User: A helix glutamate that hydrogen-bonds to an antibody's backbone marks this site on an HTH arsR-type domain-containing protein from Actinomycetes.

Target: MLADPTRLQLAGLLLDEEQSVSELATQLGKPVPAVSQHLAKMRMARLVTTRKVGTSVLYRVENGHVRQLVIDTIGHVEHLLDDVPAHHRAEGSAS

Starting antibody Fv: VH: EVQLVESGAEVKKPGSSVKVSCMASGGPFLLYAFSWVRQAPGQGLEWMGGINTLLGKANYAQKFQGRVTITADASTSTVYMELSSLRSEDTAVYYCARTQRYPSPRYGAADLGVWGQGTTVTVSS VL: QSALTQPASLSGSPGQSITISCSGSSSNVGFGDYVSWYQQHPGKAPKLIIYDVSKRPSGVSDRLSGSKSGTTASLTISGLQAEDEADYYCSSDEGSGTAVFGGGTKLTVL

The two are predicted to dock like this:
């Protein structure tokens, strides 16, 4: 489930506080329907849950175990980036 | 414990560009958000833009749209701000700042708890 | 110039309480609970003293408190001391991933 880049980014954004699909879509720069489909899959996998506040539906990570899984997954991705030489990520550098 | 170290002072001609760097340490870079805030001599704080390092996406204040570019390099834990078409009124101290909460990947949240020392940029002919 | 309006200056005597206002709109201060306050002494970088309207970072005195009503945020400093003499800035998110600062308030302790 978190192997998908978009779902990992969504999970990361929800670590700070719960958010609506509109807020998440704006931050990702993606259409609301596409973000909603990802969130639906994540909810079915019990990675996220929802809470209704007035007319808004807010998403949040399911619990503290999922929260830690997301933190560890993002930390692992960042560790992998540190292992890649900067010239491979920065255009115009000699190899 | 955490520090933001900005690049050194710069003197620039009108019409040129400046690129200021901000190197961060103290935990995962992708779980923090960064902002650039400037202060002209004797003036107040002015938010220029911020970047969500998890997304690699920046947002800018309307005043700076088209002139400012904010980027991030997670492999060096460094955020950059480039301001083009410099004018004398761009003379200021340029601060980078990071959110204090961990994790706090959402840009635009106003909890800038860690600040660089500031980079003085002087624009003169 | 500033989307958030603060008084340009205020003064108070040692031991008094003072309140600094930050007037915004529904698109910033009224948008959510994303108001912060910063203290800046001369020649220094700003320091975060209040975030999320009313929360204090670790190491910030409980003499400083924040609140919000509608589109106006307030910073209250009780028991004024000489060290409180500084410039104070409010900030708010705008809901689109941007932020704004107030124009700043110079606080003098007489």
């Amino acid at each position: 489930m978190l192997a998908d880049p978009t779902r990992l980014q969504l999970a990361g954004l929800l670590l700070d506080e719960e958010q609506s699909v509109s807020e998440l879509a704006t931050q990702l720069g993606k259409p609301v329907p596409a973000v909603s489909q990802h969130l639906a899959k994540m909810r079915m996998a019990r990675l996220v849950t929802t809470r209704k506040v007035g007319t808004s539906v807010l998403y949040r990570v399911e619990n503290g175990h999922v929260r830690q899984l997301v933190i560890d997954t993002i930390g692992h991705v960042e560790h992998l980036l540190d292992d890649v030489p900067a010239h491979h990520r920065a255009e115009g550098s000699a190899s | 414990e955490v520090q933001l170290v900005e690049s050194g002072a710069e003197v620039k001609k009108p019409g040129s560009s400046v690129k200021v760097s901000c190197m961060a340490s103290g935990g995962p870079f992708l779980l923090y958000a960064f902002s650039w805030v400037r202060q002209a001599p004797g003036q107040g704080l002015e938010w220029m833009g911020g970047i969500n390092t998890l997304l690699g996406k920046a947002n800018y204040a309307q005043k700076f749209q088209g002139r400012v570019t904010i980027t991030a390099d997670a492999s060096t834990s460094t955020v950059y701000m480039e301001l083009s078409s410099l004018r004398s009124e761009d003379t200021a101290v340029y601060y980078c700042a990071r959110t204090q909460r961990y994790p706090s990947p959402r840009y635009g949240a106003a909890d800038l708890g860690v600040w660089g020392q500031g980079t003085t940029v002087t624009v003169s002919s | 110039q500033s989307a958030l309006t603060q008084p340009a200056s205020l003064s108070g005597s040692p031991g008094q309480s003072i309140t600094i206002s930050c007037s915004g709109s529904s698109s910033n201060v009224g948008f959510g609970d994303y108001v912060s306050w910063y203290q800046q002494h001369p020649g220094k970088a700003p320091k975060l003293i209040i975030y999320d309207v009313s929360k204090r970072p670790s190491g910030v005195s409980d003499r400083l408190s924040g609140s919000k009503s509608g589109t106006t945020a307030s910073l209250t400093i009780s028991g004024l001391q000489a060290e409180d003499e500084a410039d104070y800035y409010c900030s708010s998110d705008e809901g689109s991933g941007t932020a704004v600062f107030g124009g700043g308030t110079k606080l003098t302790v007489l």

How should I read the variants?

Advisor: All structures and binding effects here are computed, and however plausible, none is measured. H: and L: mark the antibody's heavy and light chains, numbered sequentially; unprefixed residues, like that glutamate, Glu78, are the target's. Each variant is compared with the incumbent, the best design so far.

User: In CDR-H1, H:Leu31 packs against Ile71 and Ile74; in CDR-L1, L:Tyr34 grazes Glu17. What do H:L31F and L:Y34Q do?

Advisor: They bring a predicted loss, with no reliable pose. Phenylalanine may crowd the isoleucines, but either substitution could be responsible.

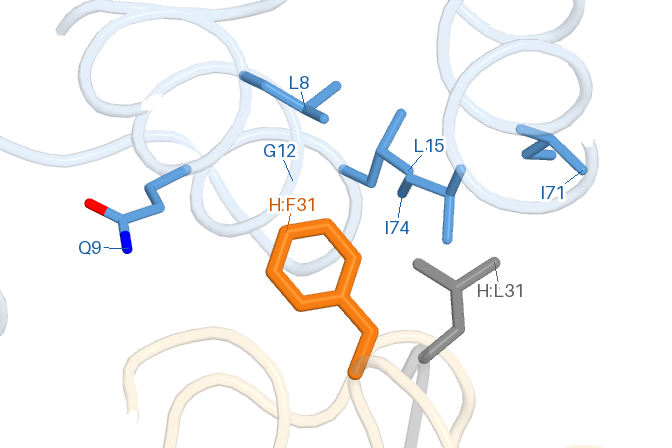
H:L31F near Ile71 and Ile74, with the old side chain gray, the new orange and target residues blue. Only one of the repeated predictions is pictured each time, with dashes for its possible hydrogen bonds; the text counts only contacts that most of the models share.

User: And H:P28T with H:L55I? The CDR-H1 proline brushes Glu78, and the CDR-H2 leucine rests on Gln9 and Gln27.

Advisor: The modelled interface improves, making this the incumbent. H:Thr28 packs against Ile74 and Glu78, while H:Ile55 keeps Gln9 and trades Gln27 for Leu13 and Leu28. Both reach additional hydrophobic surface, which probably helps.

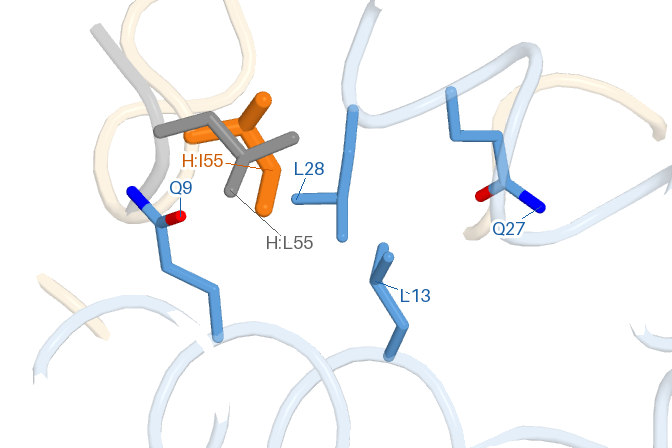
H:L55I with Gln9, Leu13, Gln27 and Leu28.

User: H:Phe29 bonds to Glu78 through its backbone, and H:Ser104 in CDR-H3 skims Asp16. What about H:F29Y with H:S104T?

Advisor: This variant is predicted to bind worse. Both contacts persist, so they leave the loss unexplained.

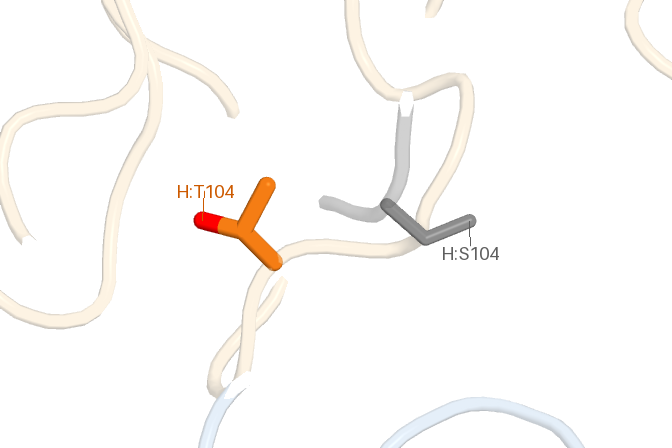
H:S104T, with the old binder overlaid on the new pose and no target residue close enough to draw.

User: How about H:T28V and H:P103A? The threonine lies against Ile74 and Glu78, and the proline grazes Asp16.

Advisor: Predicted binding is essentially unchanged, so the incumbent stays. H:Val28 adds Gly75, H:Ala103 brushes Gly12 and Leu13, and H:Tyr102 gains Leu15 and Asp16, while H:Leu54 loses Gly12. These shifts may offset one another.

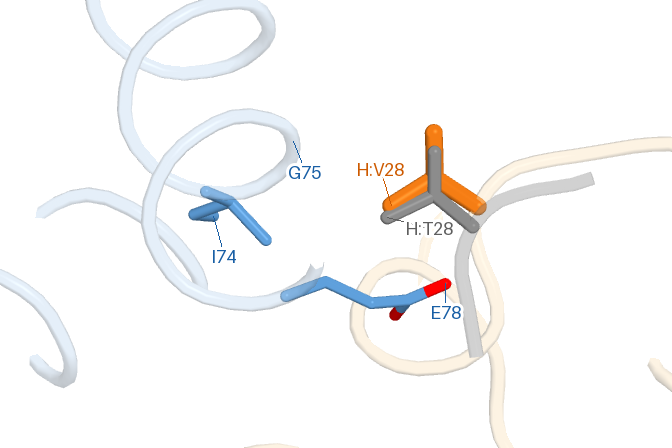
H:T28V with Ile74, Gly75 and Glu78.

User: H:Leu30 packs on Ile74 and Glu78, H:Leu54 on Gln9, Gly12 and Ile74, and their backbones bond to Glu78 and Gln9 respectively. What follows from H:L30M with H:L54H?

Advisor: A large predicted loss, without a dependable pose. Flexible methionine and polar histidine may fit poorly where branched leucines cover Ile74.

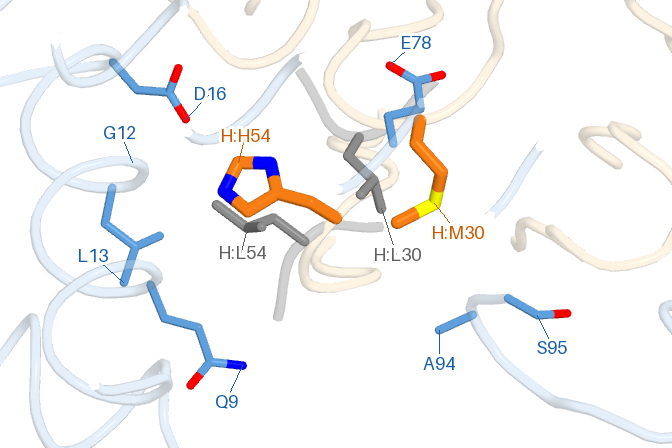
H:L54H and H:L30M with Gln9, Gly12, Leu13 and Glu78.

User: Consider H:I55W with H:P105N. The isoleucine sits against Gln9, Leu13 and Leu28; the proline skims Leu13 and Gln27.

Advisor: The pair is predicted to destabilize the complex severely, and the pose is uncertain. Tryptophan may be too bulky for that leucine patch.

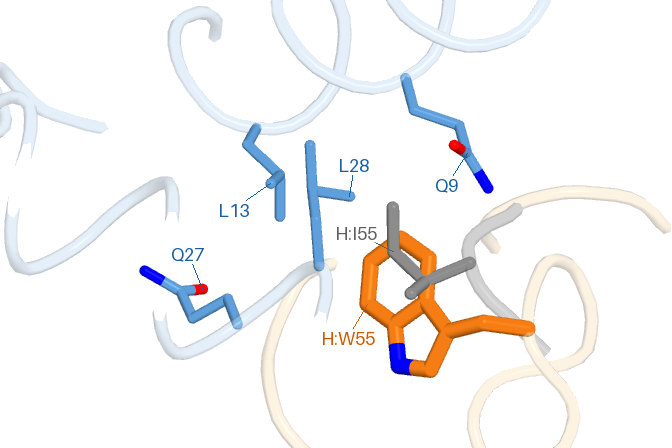
H:I55W with Gln9, Leu13, Gln27 and Leu28.

User: What about H:F29I and H:Y102R? The phenylalanine has its backbone bond to Glu78; the tyrosine has no lasting contact in the incumbent.

Advisor: The modelled interface deteriorates. The backbone bond survives and H:Ser77 adds a hydrogen bond to Glu78. H:Arg102 reaches Ile71 but sits near Arg67, suggesting repulsion between positive charges.

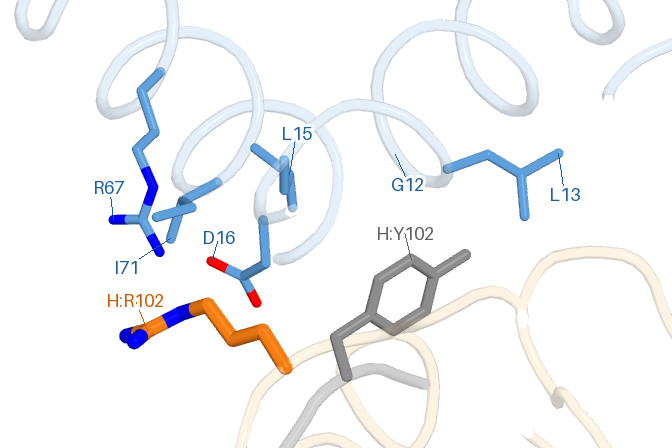
H:Y102R with Leu15, Asp16, Arg67 and Ile71.

User: And H:I55Y with H:P105V, replacing the isoleucine on Gln9, Leu13 and Leu28 and the proline near Leu13 and Gln27?

Advisor: They are predicted to diminish binding sharply, and no trustworthy pose emerges. A second aromatic at H:55 strengthens the suspicion of crowding, although H:105 changes both times.

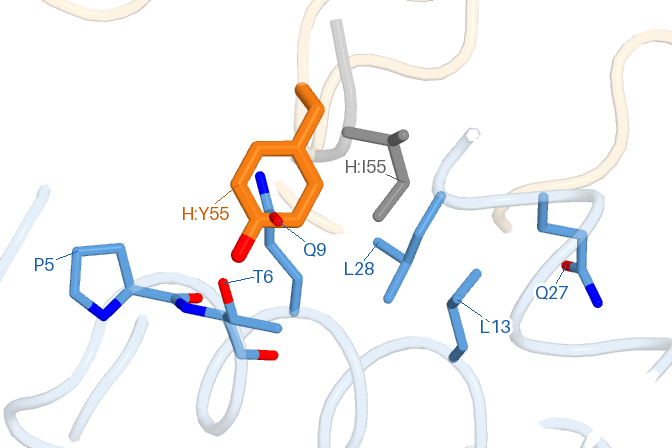
H:I55Y overlaid on the earlier design's pose, with Gln9, Leu13, Gln27 and Leu28.

User: Suppose H:F29Y, at the backbone bond to Glu78, accompanies L:Y34N, where tyrosine grazes Glu17?

Advisor: That gives a predicted loss. H:Tyr29 keeps the bond, but L:Asn34 has no steady contact, perhaps being too short to reach Glu17.

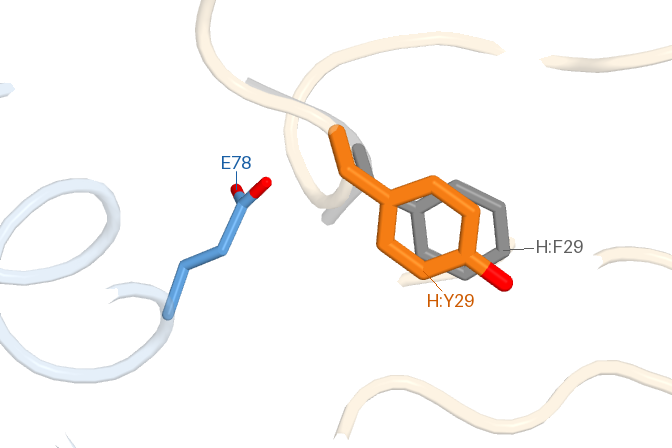
H:F29Y with Glu78.

User: How do H:F29L and H:Y102E fare, starting from that same Glu78 bond and a tyrosine without stable contacts?

Advisor: The variant is predicted to bind worse. The bond remains and framework H:Ser75 packs against Arg89, but H:Glu102 only brushes Arg67, forming no salt bridge. The contacts offer no clear cause; the phenylalanine ring might support its own loop.

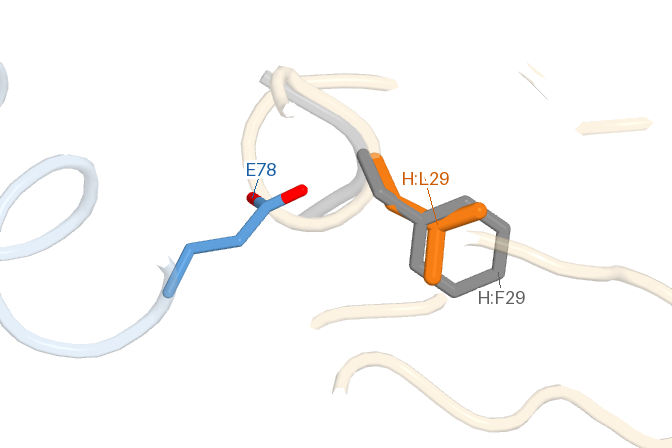
H:F29L with Glu78.

User: H:Pro103 and H:Ser104 both touch Asp16 lightly. What happens with H:P103I and H:S104D?

Advisor: Together they are predicted to destabilize the complex. H:Ile103 skims Gly12 and Leu13, and H:Tyr102 gains Leu15, but H:Asp104 lands near Glu17, where the negative charges probably repel.

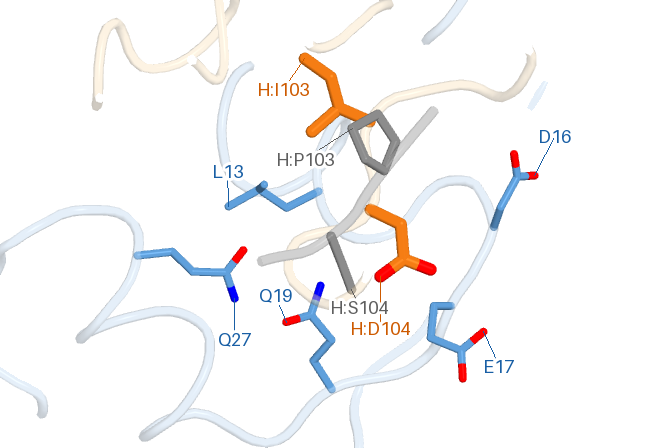
H:P103I and H:S104D with Leu13, Asp16, Glu17 and Gln19.

User: And H:S104D with H:R101Y, whose arginine likewise grazes Asp16?

Advisor: Here the modelled interface deteriorates greatly. H:Tyr101 finds no steady contact, and although H:Arg106 packs against Glu17 and Gln19, H:Asp104 again neighbors Glu17. Removing a positive charge may compound that mismatch.

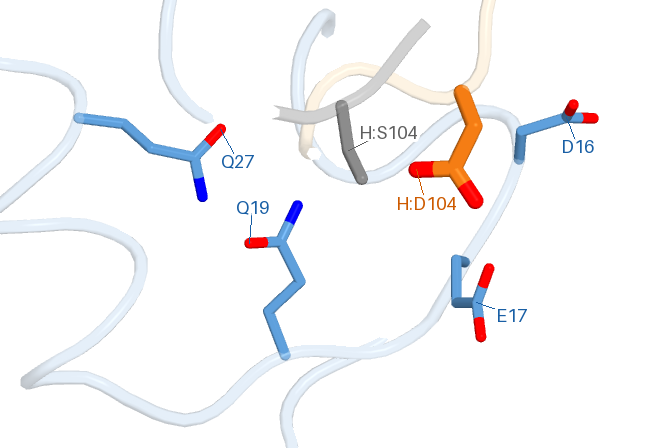
H:S104D with Asp16, Glu17, Gln19 and Gln27.

User: What about H:R101G with H:P103A, again replacing two residues that brush Asp16?

Advisor: This is predicted to boost binding and becomes the incumbent. H:Gly101 has no lasting contact, H:Ala103 grazes Gly12 and Leu13, and H:Tyr102 gains Arg67. A more flexible loop may seat that tyrosine better. H:P103A brought no net change alongside H:T28V, hinting that the glycine matters, without isolating it.

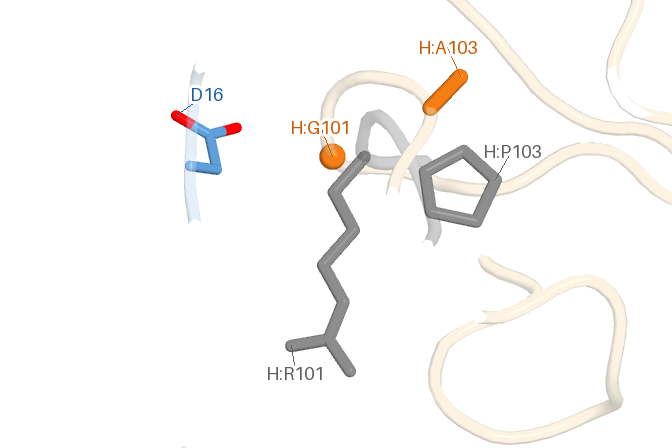
H:P103A and H:R101G with Asp16.

User: H:Leu31 covers Ile71 and Ile74, while H:Ser104 now skims Leu13, Glu17 and Gln27. What do H:L31Y and H:S104Y do?

Advisor: The predicted loss is large, with no credible pose. As with H:L31F, a ring may overfill the space by the isoleucines, though tyrosine could also crowd H:104.

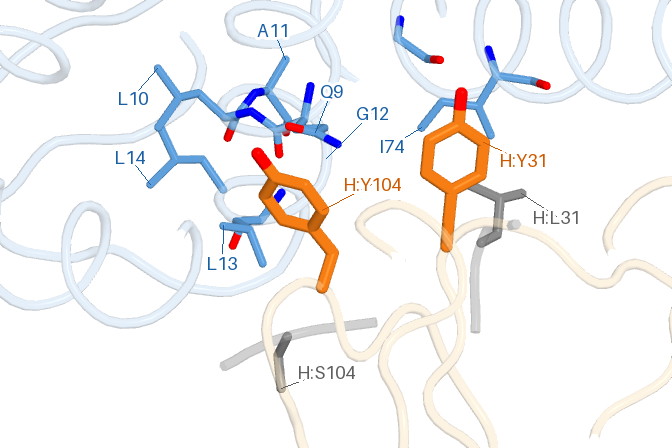
H:S104Y and H:L31Y overlaid on the earlier design's pose, with Gln9, Gly12, Leu13 and Ile74.

User: H:Tyr102 now packs against Leu15, Asp16, Arg67 and Ile71, and H:Pro105 against Gln19 and Gln27. How about H:Y102W with H:P105L?

Advisor: They are predicted to diminish binding. H:Trp102 loses Asp16 while keeping the rest, and H:Leu105 merely brushes Gln27. The thinner packing probably accounts for it.

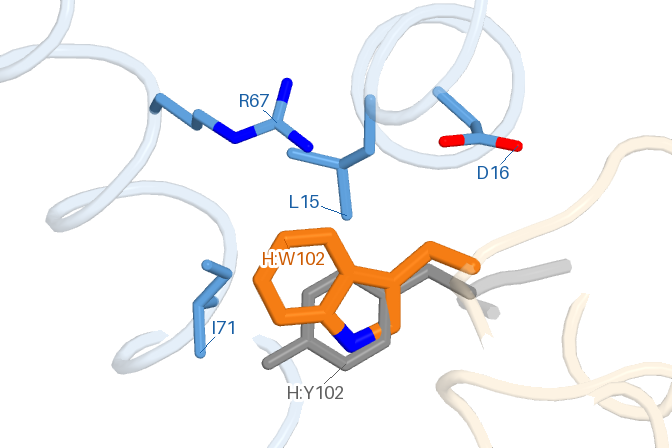
H:Y102W with Leu15, Asp16, Arg67 and Ile71.

User: And H:S104G with H:P105R? The serine lightly touches Leu13, Glu17 and Gln27; the proline rests on Gln19 and Gln27.

Advisor: A predicted gain makes this the incumbent. H:Arg105 packs against Glu17, forms salt bridges with Glu17 and Glu23, and hydrogen-bonds to the Glu18 backbone. H:Gly104 skims Leu13, Gln19 and Gln27. Positive charge plausibly suits this acidic patch, and glycine may help the loop turn toward it.

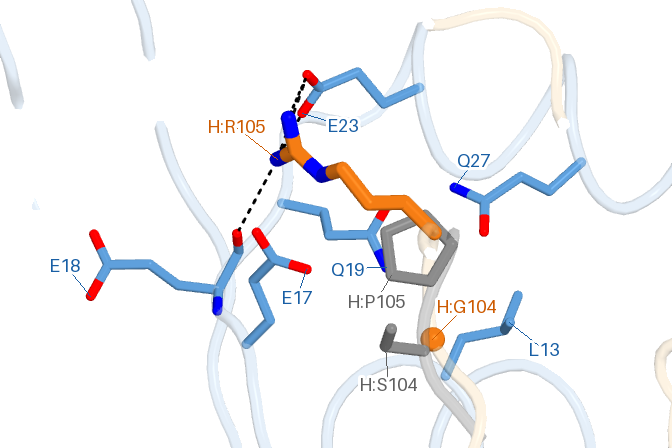
H:P105R and H:S104G with Glu17, Glu18, Gln19 and Glu23.

User: What of H:F29Y with H:L54Y? Their backbones currently bond to Glu78 and Gln9 respectively, and the leucine packs against Gln9 and Ile74.

Advisor: This variant is predicted to bind far worse, and its pose is unreliable. Earlier H:F29Y variants kept a pose, whereas the H:L54H variant did not, so a ring at H:54 is the likelier problem.

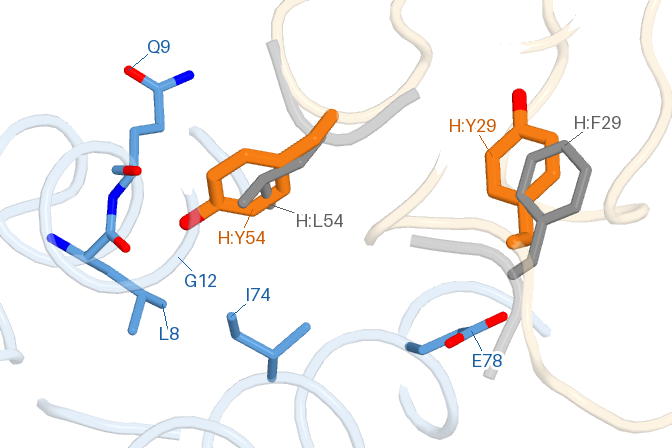
H:L54Y and H:F29Y with Gln9, Gly12, Ile74 and Glu78.

User: Which design comes out best overall?

Advisor: The one carrying H:P28T, H:L55I, H:R101G, H:P103A, H:S104G and H:P105R. It has a confidently modelled interface and is predicted to bind far better than the start.

Its sequence: VH: EVQLVESGAEVKKPGSSVKVSCMASGGTFLLYAFSWVRQAPGQGLEWMGGINTLIGKANYAQKFQGRVTITADASTSTVYMELSSLRSEDTAVYYCARTQGYAGRRYGAADLGVWGQGTTVTVSS VL: QSALTQPASLSGSPGQSITISCSGSSSNVGFGDYVSWYQQHPGKAPKLIIYDVSKRPSGVSDRLSGSKSGTTASLTISGLQAEDEADYYCSSDEGSGTAVFGGGTKLTVL

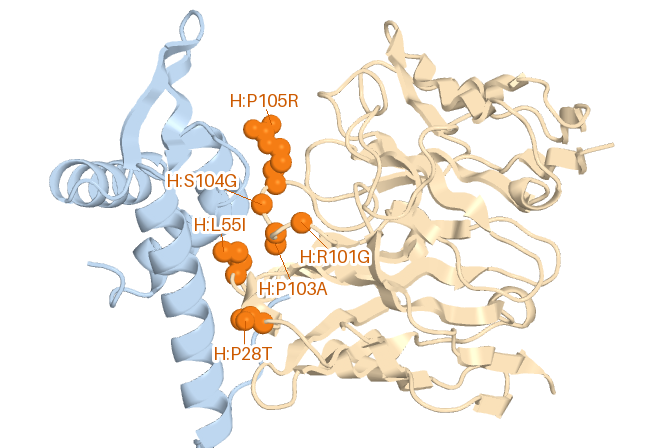
The final complex, target pale blue and binder pale orange, with side chains that differ from the start as orange spheres.

User: So what does this target want from a binder?

Advisor: The predictions favor branched aliphatic side chains on its helices: leucines at H:31 and H:54 against Ile74, and isoleucine at H:55 against Leu13 and Leu28. Glu78 takes backbone bonds from H:Phe29 and H:Leu30, with threonine or perhaps valine beside them at H:28.

In CDR-H3, they favor H:Tyr102 spanning Leu15, Asp16, Arg67 and Ile71, small residues at H:101, H:103 and H:104, and H:Arg105 pairing with Glu17 and Glu23. Hydrogen bonds from L:Tyr34 to Glu17, H:Lys57 to the Thr26 backbone and H:Ser75 to Arg89 complete the rim.

They disfavor aromatic rings at H:31, H:54 and H:55, replacement of H:Phe29, negative charge near Glu17 and positive charge near Arg67. Because substitutions come in pairs, each single-position preference remains an inference.